# Fitting a helical minibinder to thiol peroxidase

This site on a thiol peroxidase from Bacillota poses a problem of mixed chemistry. Leucines, a methionine and aromatic rings sit among acidic and basic side chains, many of them on loops. A binder has to cover the nonpolar surface while leaving the neighbouring polar groups with either a partner or access to water.

The target sequence is: MKVTFQGAPLTLEGTQVKVGDTAPNFTAVGNDLNPVSLNDTKGKRVFLSVPSIDTPVCDMEVRKFNTEASKLSNVEVYTISMDLPFAQARWCGAAGIENVKTVSDYKDREFGKNYGVYINELGLLSRAVFVVDENNKVVYVEYLQEITEEPNYEAVLNALK

The starting design, a 63-residue minibinder, is: GEEEERERMFAKFLSDDEEEVSEALDYVLENDYFRAFNIFLARYPEKYDEVADRVVRLWQRRR

Computed backbone of the complex, before any changes:
Amino acid sequence: MKVTFQGAPLTLEGTQVKVGDTAPNFTAVGNDLNPVSLNDTKGKRVFLSVPSIDTPVCDMEVRKFNTEASKLSNVEVYTISMDLPFAQARWCGAAGIENVKTVSDYKDREFGKNYGVYINELGLLSRAVFVVDENNKVVYVEYLQEITEEPNYEAVLNALK
Amino acid sequence: GEEEERERMFAKFLSDDEEEVSEALDYVLENDYFRAFNIFLARYPEKYDEVADRVVRLWQRRR
Repeated sequence: MKVTFQGAPLTLEGTQVKVGDTAPNFTAVGNDLNPVSLNDTKGKRVFLSVPSIDTPVCDMEVRKFNTEASKLSNVEVYTISMDLPFAQARWCGAAGIENVKTVSDYKDREFGKNYGVYINELGLLSRAVFVVDENNKVVYVEYLQEITEEPNYEAVLNALK
Repeated sequence: GEEEERERMFAKFLSDDEEEVSEALDYVLENDYFRAFNIFLARYPEKYDEVADRVVRLWQRRR
């Protein structure tokens, strides 16, 4: 039997990002099957990398940002996962989420590779948070070592101020 | 059991028979097995892109 799911080692692929970097480009697939790239996003952006949109931690994370994004101007929040676009669209509809967008990295894994969050063993993205300012500079980075833990919401929100 | 059934159904995603792939897609949709499906498919990295794109196309036809 495995020791624990939380204790199992995972291999991340790609190049990890640091505060101060120019945000790496990526092209992902939106719920309407149209491409979404970095340059299609505007303002301050929060990129939420999650293993799957249908987990309790993702639900809590998205609900938190859905509320907080509504209070701020010029902020966009994107949840990125390897879930196929249809799964993301069904989840968004069922959850009633209006202020957080979902995009799928399934096709080319560009977000996973360029932000260093692709989990080789699972074919999923690790949990991480990135904040990118209006000039495409990375101003916040949090890689969760245990992918089942929540990000530091206060720190993320402070980076948006 | 249920796990054996799921593995059998998921294996149909690897088939060249589009009807089998469509049946497996129905199974995923009916049971909300999206995460389990992604984990299954990651075990077959050489086929991942082909299968994922086919599933997206099949789903798009149903919209």

Every structure and outcome here is an in silico prediction, computed rather than measured. Each mutant is built on the current lead, meaning the best design so far, and compared with it. We begin with a design that the model cannot place on the target with confidence.

## Y48R

For the Y48R mutant, the predicted interface with the target is far better. The binder now takes a defined position, in which R48, on its helix 4, packs against target R109 and hydrogen-bonds to target Y118. Two positive charges so close together look unpromising, but flat guanidinium groups can stack, and the packing and hydrogen bonding may outweigh the repulsion. Y48R becomes the current lead.

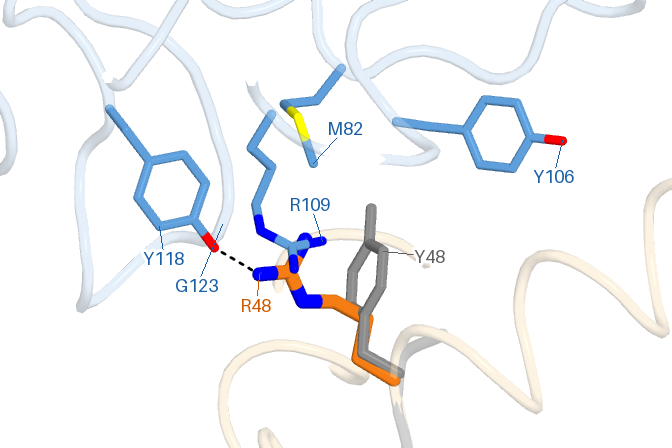
Y48R with target M82, Y106, R109, Y118 and G123, showing the old side chain in gray, the new one in orange and the target's residues in blue. These views use one predicted model apiece and draw its polar contacts as dashes; only those that persist from model to model count as bonds in the text.

## A42S

According to the structural model, A42S leaves binding about where it is. On binder helix 3, A42 rests against target L122. Serine keeps that contact and adds a hydrogen bond to the backbone of target E121. The new bond perhaps only repays the cost of taking a hydroxyl out of water. The lead keeps alanine.

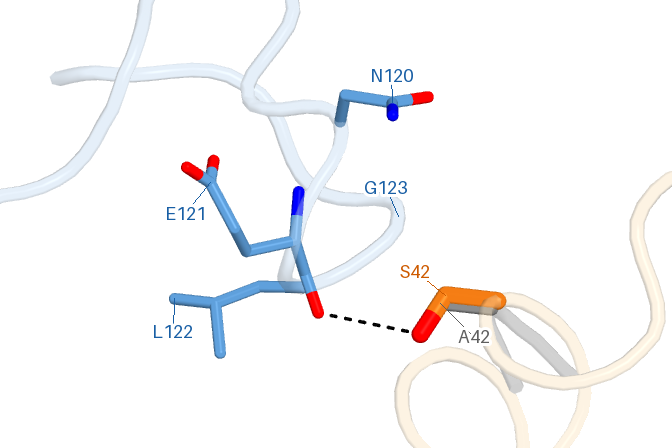
A42S beside target N120, E121, L122 and G123.

## N38Q

For N38Q, the computed verdict is strongly unfavorable. Binder N38, on helix 3, hydrogen-bonds to the backbone of target M82 and nestles against target M82 and L124. With glutamine, the binder has no reliable placement. The amide is the same but sits one methylene farther out, which suggests that reach matters here. The edit is dropped.

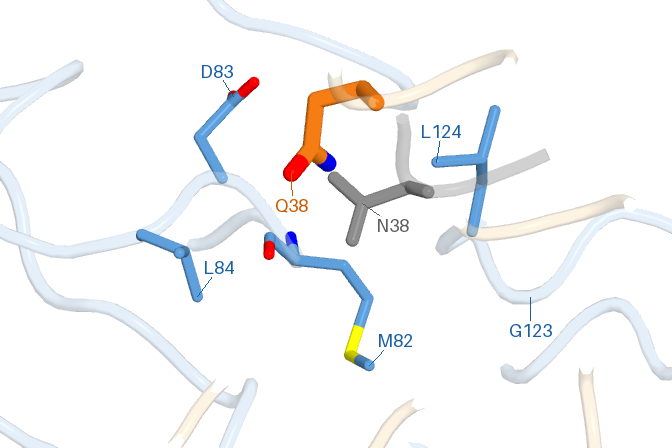
N38Q among target M82, D83, L84, G123 and L124.

## A42E

Should A42E be adopted, the target is expected to be held far more weakly. Where alanine sits against target L122, glutamate leaves the model unable to settle on a complex. Since serine is tolerated, the trouble is probably length or charge, with the acidic target E121 nearby. A42 stays.

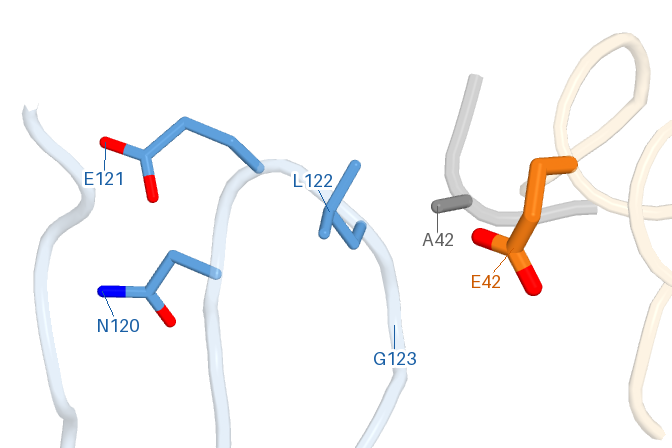
A42E with the target segment from N120 to G123.

## F34N

With F34N, binding is expected to stay roughly level with the current lead. Binder F34, on helix 3, lies against target F86 and A87. Asparagine keeps the A87 contact, the backbones of binder N34 and R35 hydrogen-bond to target D54, and binder L29 reaches target R90.

In exchange, the F86 contact goes, along with the hydrogen bonds from binder N38 to the target M82 backbone and from binder D53 to target Y106. Gains and losses appear to cancel, and the lead is unchanged.

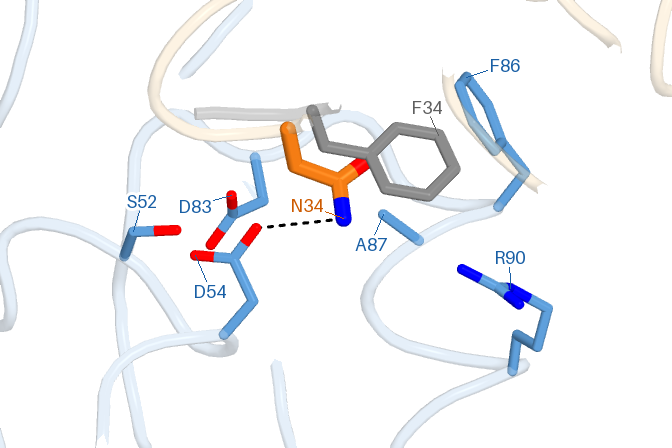
F34N with target S52, D54, D83, F86, A87 and R90.

## I39W

The predicted effect of I39W is that binding gets weaker. On binder helix 3, I39 touches target L124, whereas tryptophan reaches target F5 and L122. Binder L29 and F34 pick up target R90, but binder R35 leaves target S52 and L124, and binder N38 switches its hydrogen bond from the target M82 backbone to target D83. The bulky indole seems to find room at its neighbours' expense, and I39 is kept.

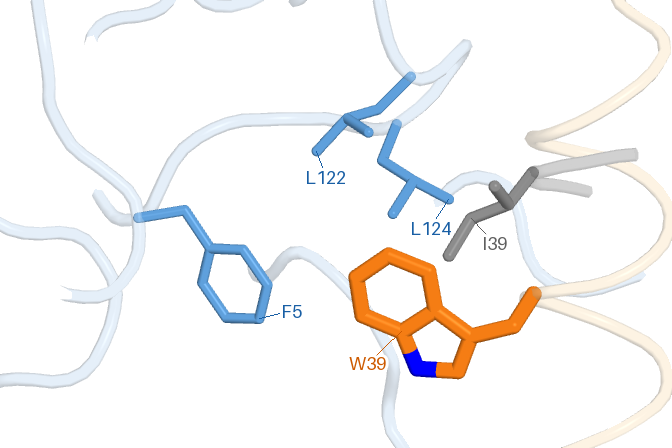
I39W near target F5, L122 and L124.

## A36E

The A36E mutant is modelled as binding better. Position 36 is on binder helix 3, and neither alanine nor glutamate makes a persistent contact with the target, so the contacts do not explain the gain. An effect on the helix itself or on longer-range electrostatics is possible. A36E joins Y48R in the current lead.

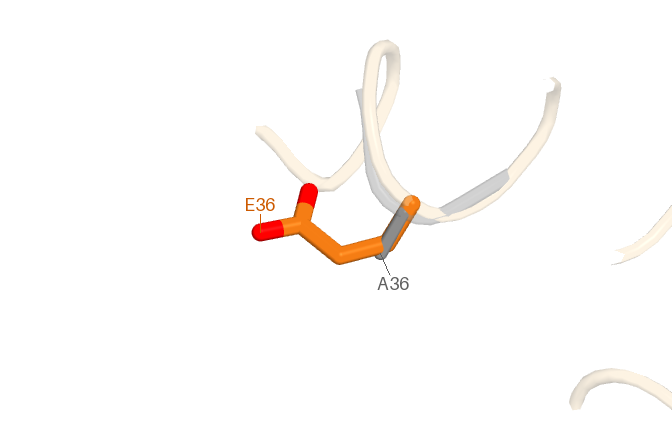
A36E, with no target residue close enough to be drawn.

## N38Q with E36 present

According to the model, N38Q sharply decreases binding on this background too. The lead's N38 still bonds to the target M82 backbone and lies against target M82 and L124, and glutamine again leaves no dependable complex. Whatever E36 contributes, it does not compensate for the longer side chain. Asparagine stays.

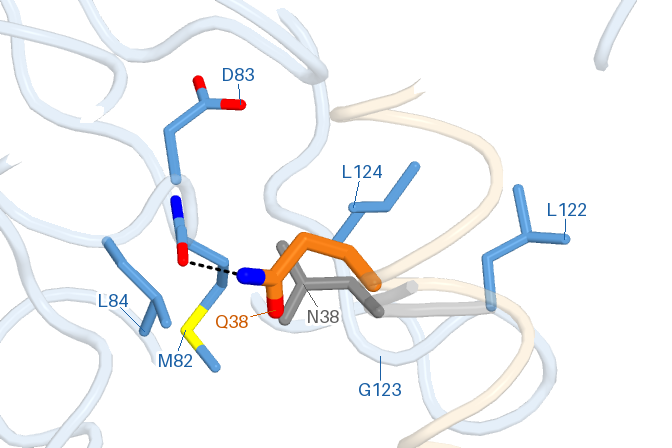
N38Q with target M82, D83, L84, L122, G123 and L124.

## R48Y

For the reversion R48Y, the prediction is strongly unfavorable. In the current lead, binder R48 sits near target R109 but no longer shows the hydrogen bond to target Y118. Even so, restoring tyrosine brings back the uncertain placement of the starting design. That bond therefore seems not to be the whole reason arginine helps. R48 is retained.

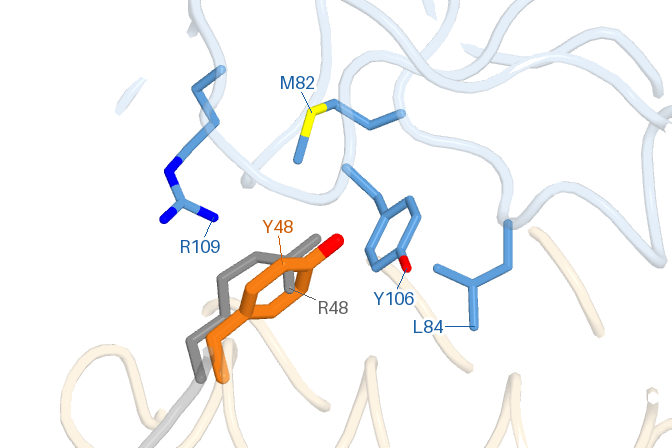
R48Y near target M82, L84, Y106 and R109.

## N38L

If N38L is adopted, the modelled hold on the target becomes far weaker. Leucine packs against target M82, D83 and L124, but its side chain cannot hydrogen-bond to the M82 backbone. Binder F37 also comes off target L84, while binder V55 gains target L84 and F86. Taken with glutamine, this suggests that position 38 needs both an amide and asparagine's short reach. The lead keeps N38.

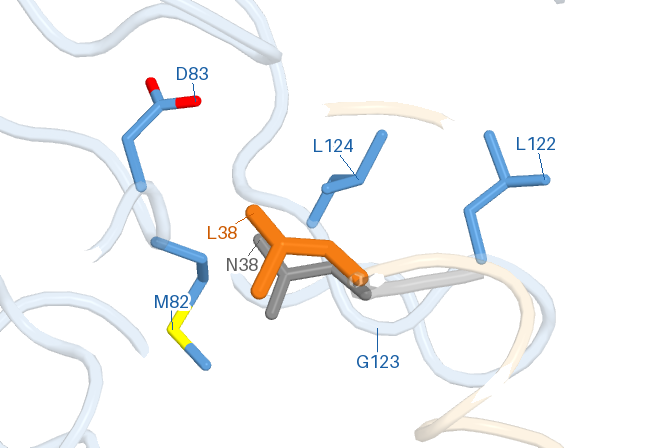
N38L among target M82, D83, L122, G123 and L124.

## W59M

With W59M, binding is expected to decrease relative to the current lead. W59, on binder helix 4, lies against target F86. Methionine still touches that ring, and binder V55 gains target L84, but a flexible thioether probably covers a phenylalanine less well than a broad, rigid indole does. The edit is not carried forward.

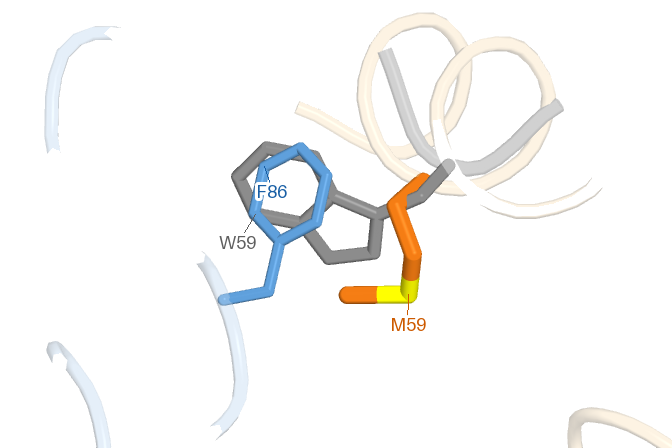
W59M beside target F86.

## F37N

The computed effect of F37N is much weaker binding. F37, on binder helix 3, covers target L84, while asparagine finds no lasting partner on the target. Next door, binder N38 loses both its hydrogen bond and its packing with target M82.

Binder R48 regains its bond to target Y118 and binder V55 meets target L84 and F86, without making up the loss. The ring likely both buries the leucine and helps hold N38 in position. F37 stays.

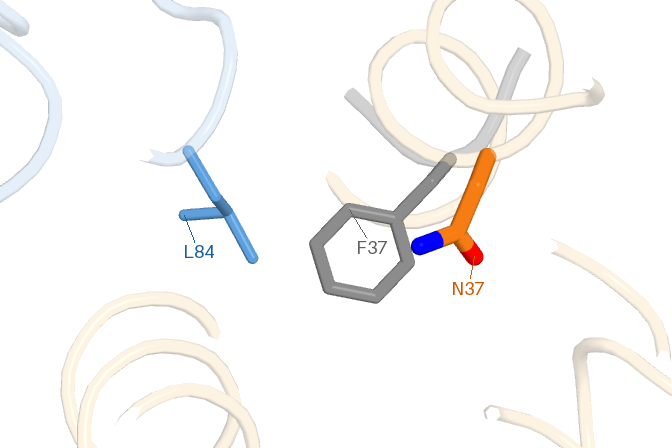
F37N beside target L84.

## R48K

For the R48K mutant, the predicted interface is far worse. Arginine sits close to target R109, and with lysine the binder cannot be placed with confidence. Positive charge alone is evidently not enough. As neither lysine nor tyrosine substitutes, the guanidinium's combination of flat shape and hydrogen-bond donors may be what counts, though the contacts do not settle this. The lead keeps arginine.

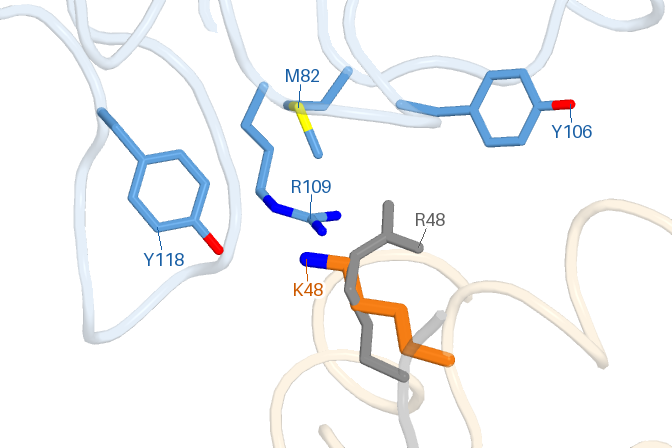
R48K with target M82, Y106, R109 and Y118.

## W59A

The structural model has W59A decreasing binding. Alanine still touches target F86, as tryptophan does, and binder V55 gains target L84 and F86. A methyl group buries little surface, however. Both replacements at 59 keep the contact and still fall behind, suggesting that its extent or aromatic character matters. W59 is retained.

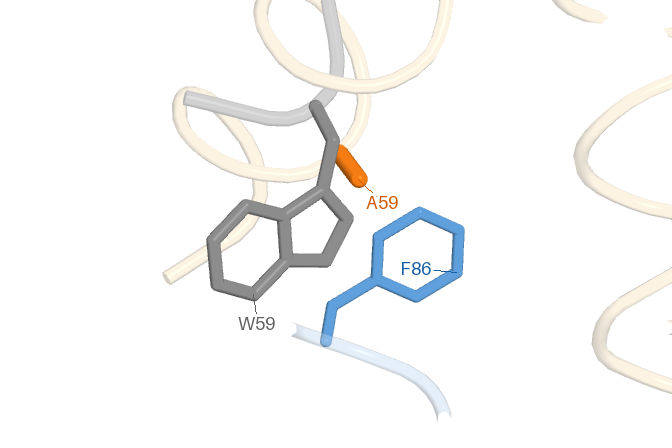
W59A beside target F86.

## F34I

On F34I, the computed call is strongly unfavorable. Isoleucine touches target F86 and A87 just as phenylalanine does, but the binder shifts on the target. Binder F37 gains target F86 and binder A52 gains target L84, while binder R35 loses target S52 and L124. Binder N38 trades its bond to the target M82 backbone for one to target D83.

The changes at R35 and N38 echo those seen with I39W. A β-branched side chain may fit here only by moving helix 3 off its seat. The edit is dropped.

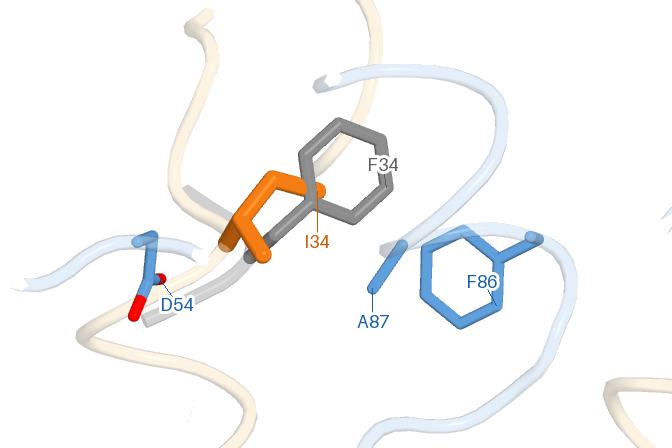
F34I with target D54, F86 and A87, the old binder laid onto the new pose.

## F34N with E36 present

Should F34N be adopted now, the target is predicted to be held more tightly. Asparagine gives up the ring's contact with target F86, keeps target A87 and hydrogen-bonds to target D54. Binder L29 gains target R90, and binder V55 gains target L84.

This time the hydrogen bonds of binder N38 and D53 survive, which plausibly turns an even trade into a gain. The two F34N mutants differ only at position 36, so the value of this edit depends on its background. F34N enters the current lead.

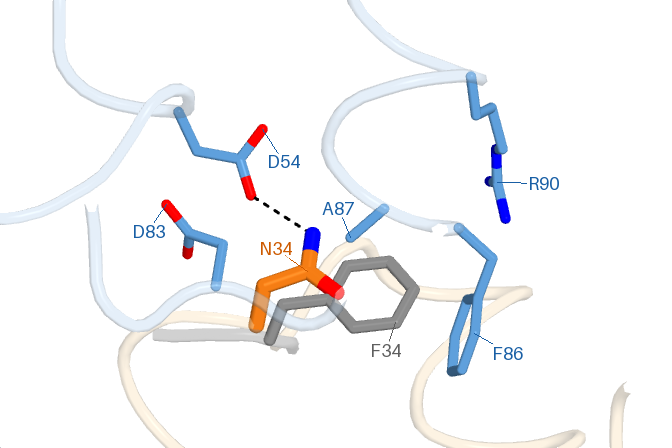
F34N with target D54, D83, F86, A87 and R90.

## D49R

Once D49R is made, binding is expected to increase relative to the current lead. D49, on binder helix 4, forms a salt bridge with target R109. Arginine instead pairs with target D108 and lies along target K107, and binder R48 gains a hydrogen bond to the K107 backbone.

This target loop offers partners for either charge. Arginine's advantage probably comes from the packing and neighbouring backbone bond that accompany its salt bridge. D49R is carried forward.

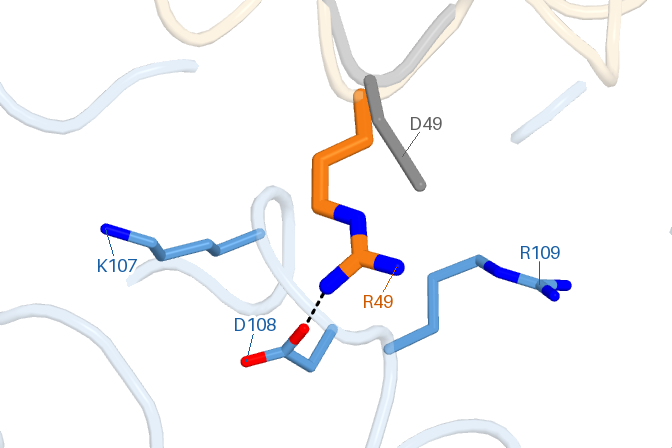
D49R against target K107, D108 and R109.

## R49P

The predicted effect of R49P is that binding gets far weaker. Proline keeps neither the salt bridge to target D108 nor the packing against target K107. The loss extends to helix 3, where binder I39 gives up its main-chain hydrogen bond to the target L122 backbone and its packing with target L122 and L124. Proline restricts the backbone and lacks an amide hydrogen, so it may alter how helix 4 sits against helix 3. R49 stays.

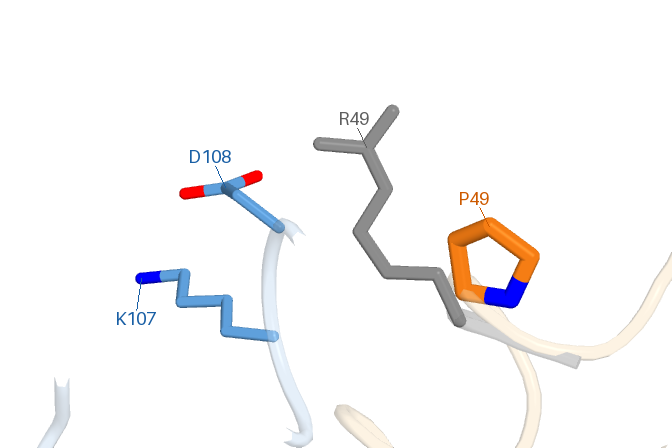
R49P near target K107 and D108.

## Y48R, A36E, F34N and D49R together

The best design overall carries these four edits. It is predicted to bind far better than the start, and its interface is modelled with confidence.

Its sequence is: GEEEERERMFAKFLSDDEEEVSEALDYVLENDYNREFNIFLARYPEKRREVADRVVRLWQRRR

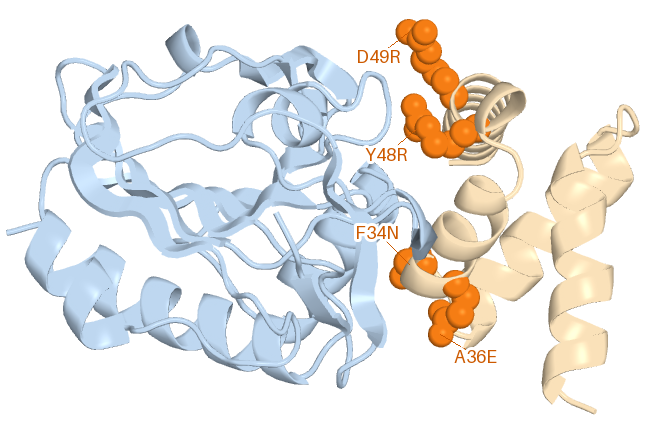
The whole final complex, with the target in pale blue, the binder in pale orange and the side chains that differ from the start as orange spheres.

## What this target wants from a binder

The predictions favor broad nonpolar cover over target L84 and F86, with aromatic rings at binder 37 and 59. In the final model, binder L25, L29 and V55 share that patch, and binder V56 extends it to target L33 and Y106. Against target L122 and L124, the favored side chains are more modest: isoleucine at binder 39, and alanine or serine at 42.

Among the polar positions, the predictions favor asparagine at binder 38 for the target M82 backbone. They also favor asparagine at 34 for target D54, given glutamate at 36, whose own benefit is unexplained. Facing the target loop from Y106 to R109, arginine is preferred at both binder 48, which ends up bonding to the loop's backbone, and 49, which pairs with target D108. Binder D32 and D53 engage target R90 and Y106 respectively, though no mutant tests them.

The models argue against lengthening or removing the amide at binder 38, replacing the rings at 37 and 59 with smaller side chains, and putting lysine or tyrosine at 48. They likewise disfavor isoleucine at 34, tryptophan at 39, glutamate at 42 and proline at 49. Several disfavored mutants gain contacts while loosening those of helix 3, so a new contact is best weighed against what the neighbouring residues give up for it.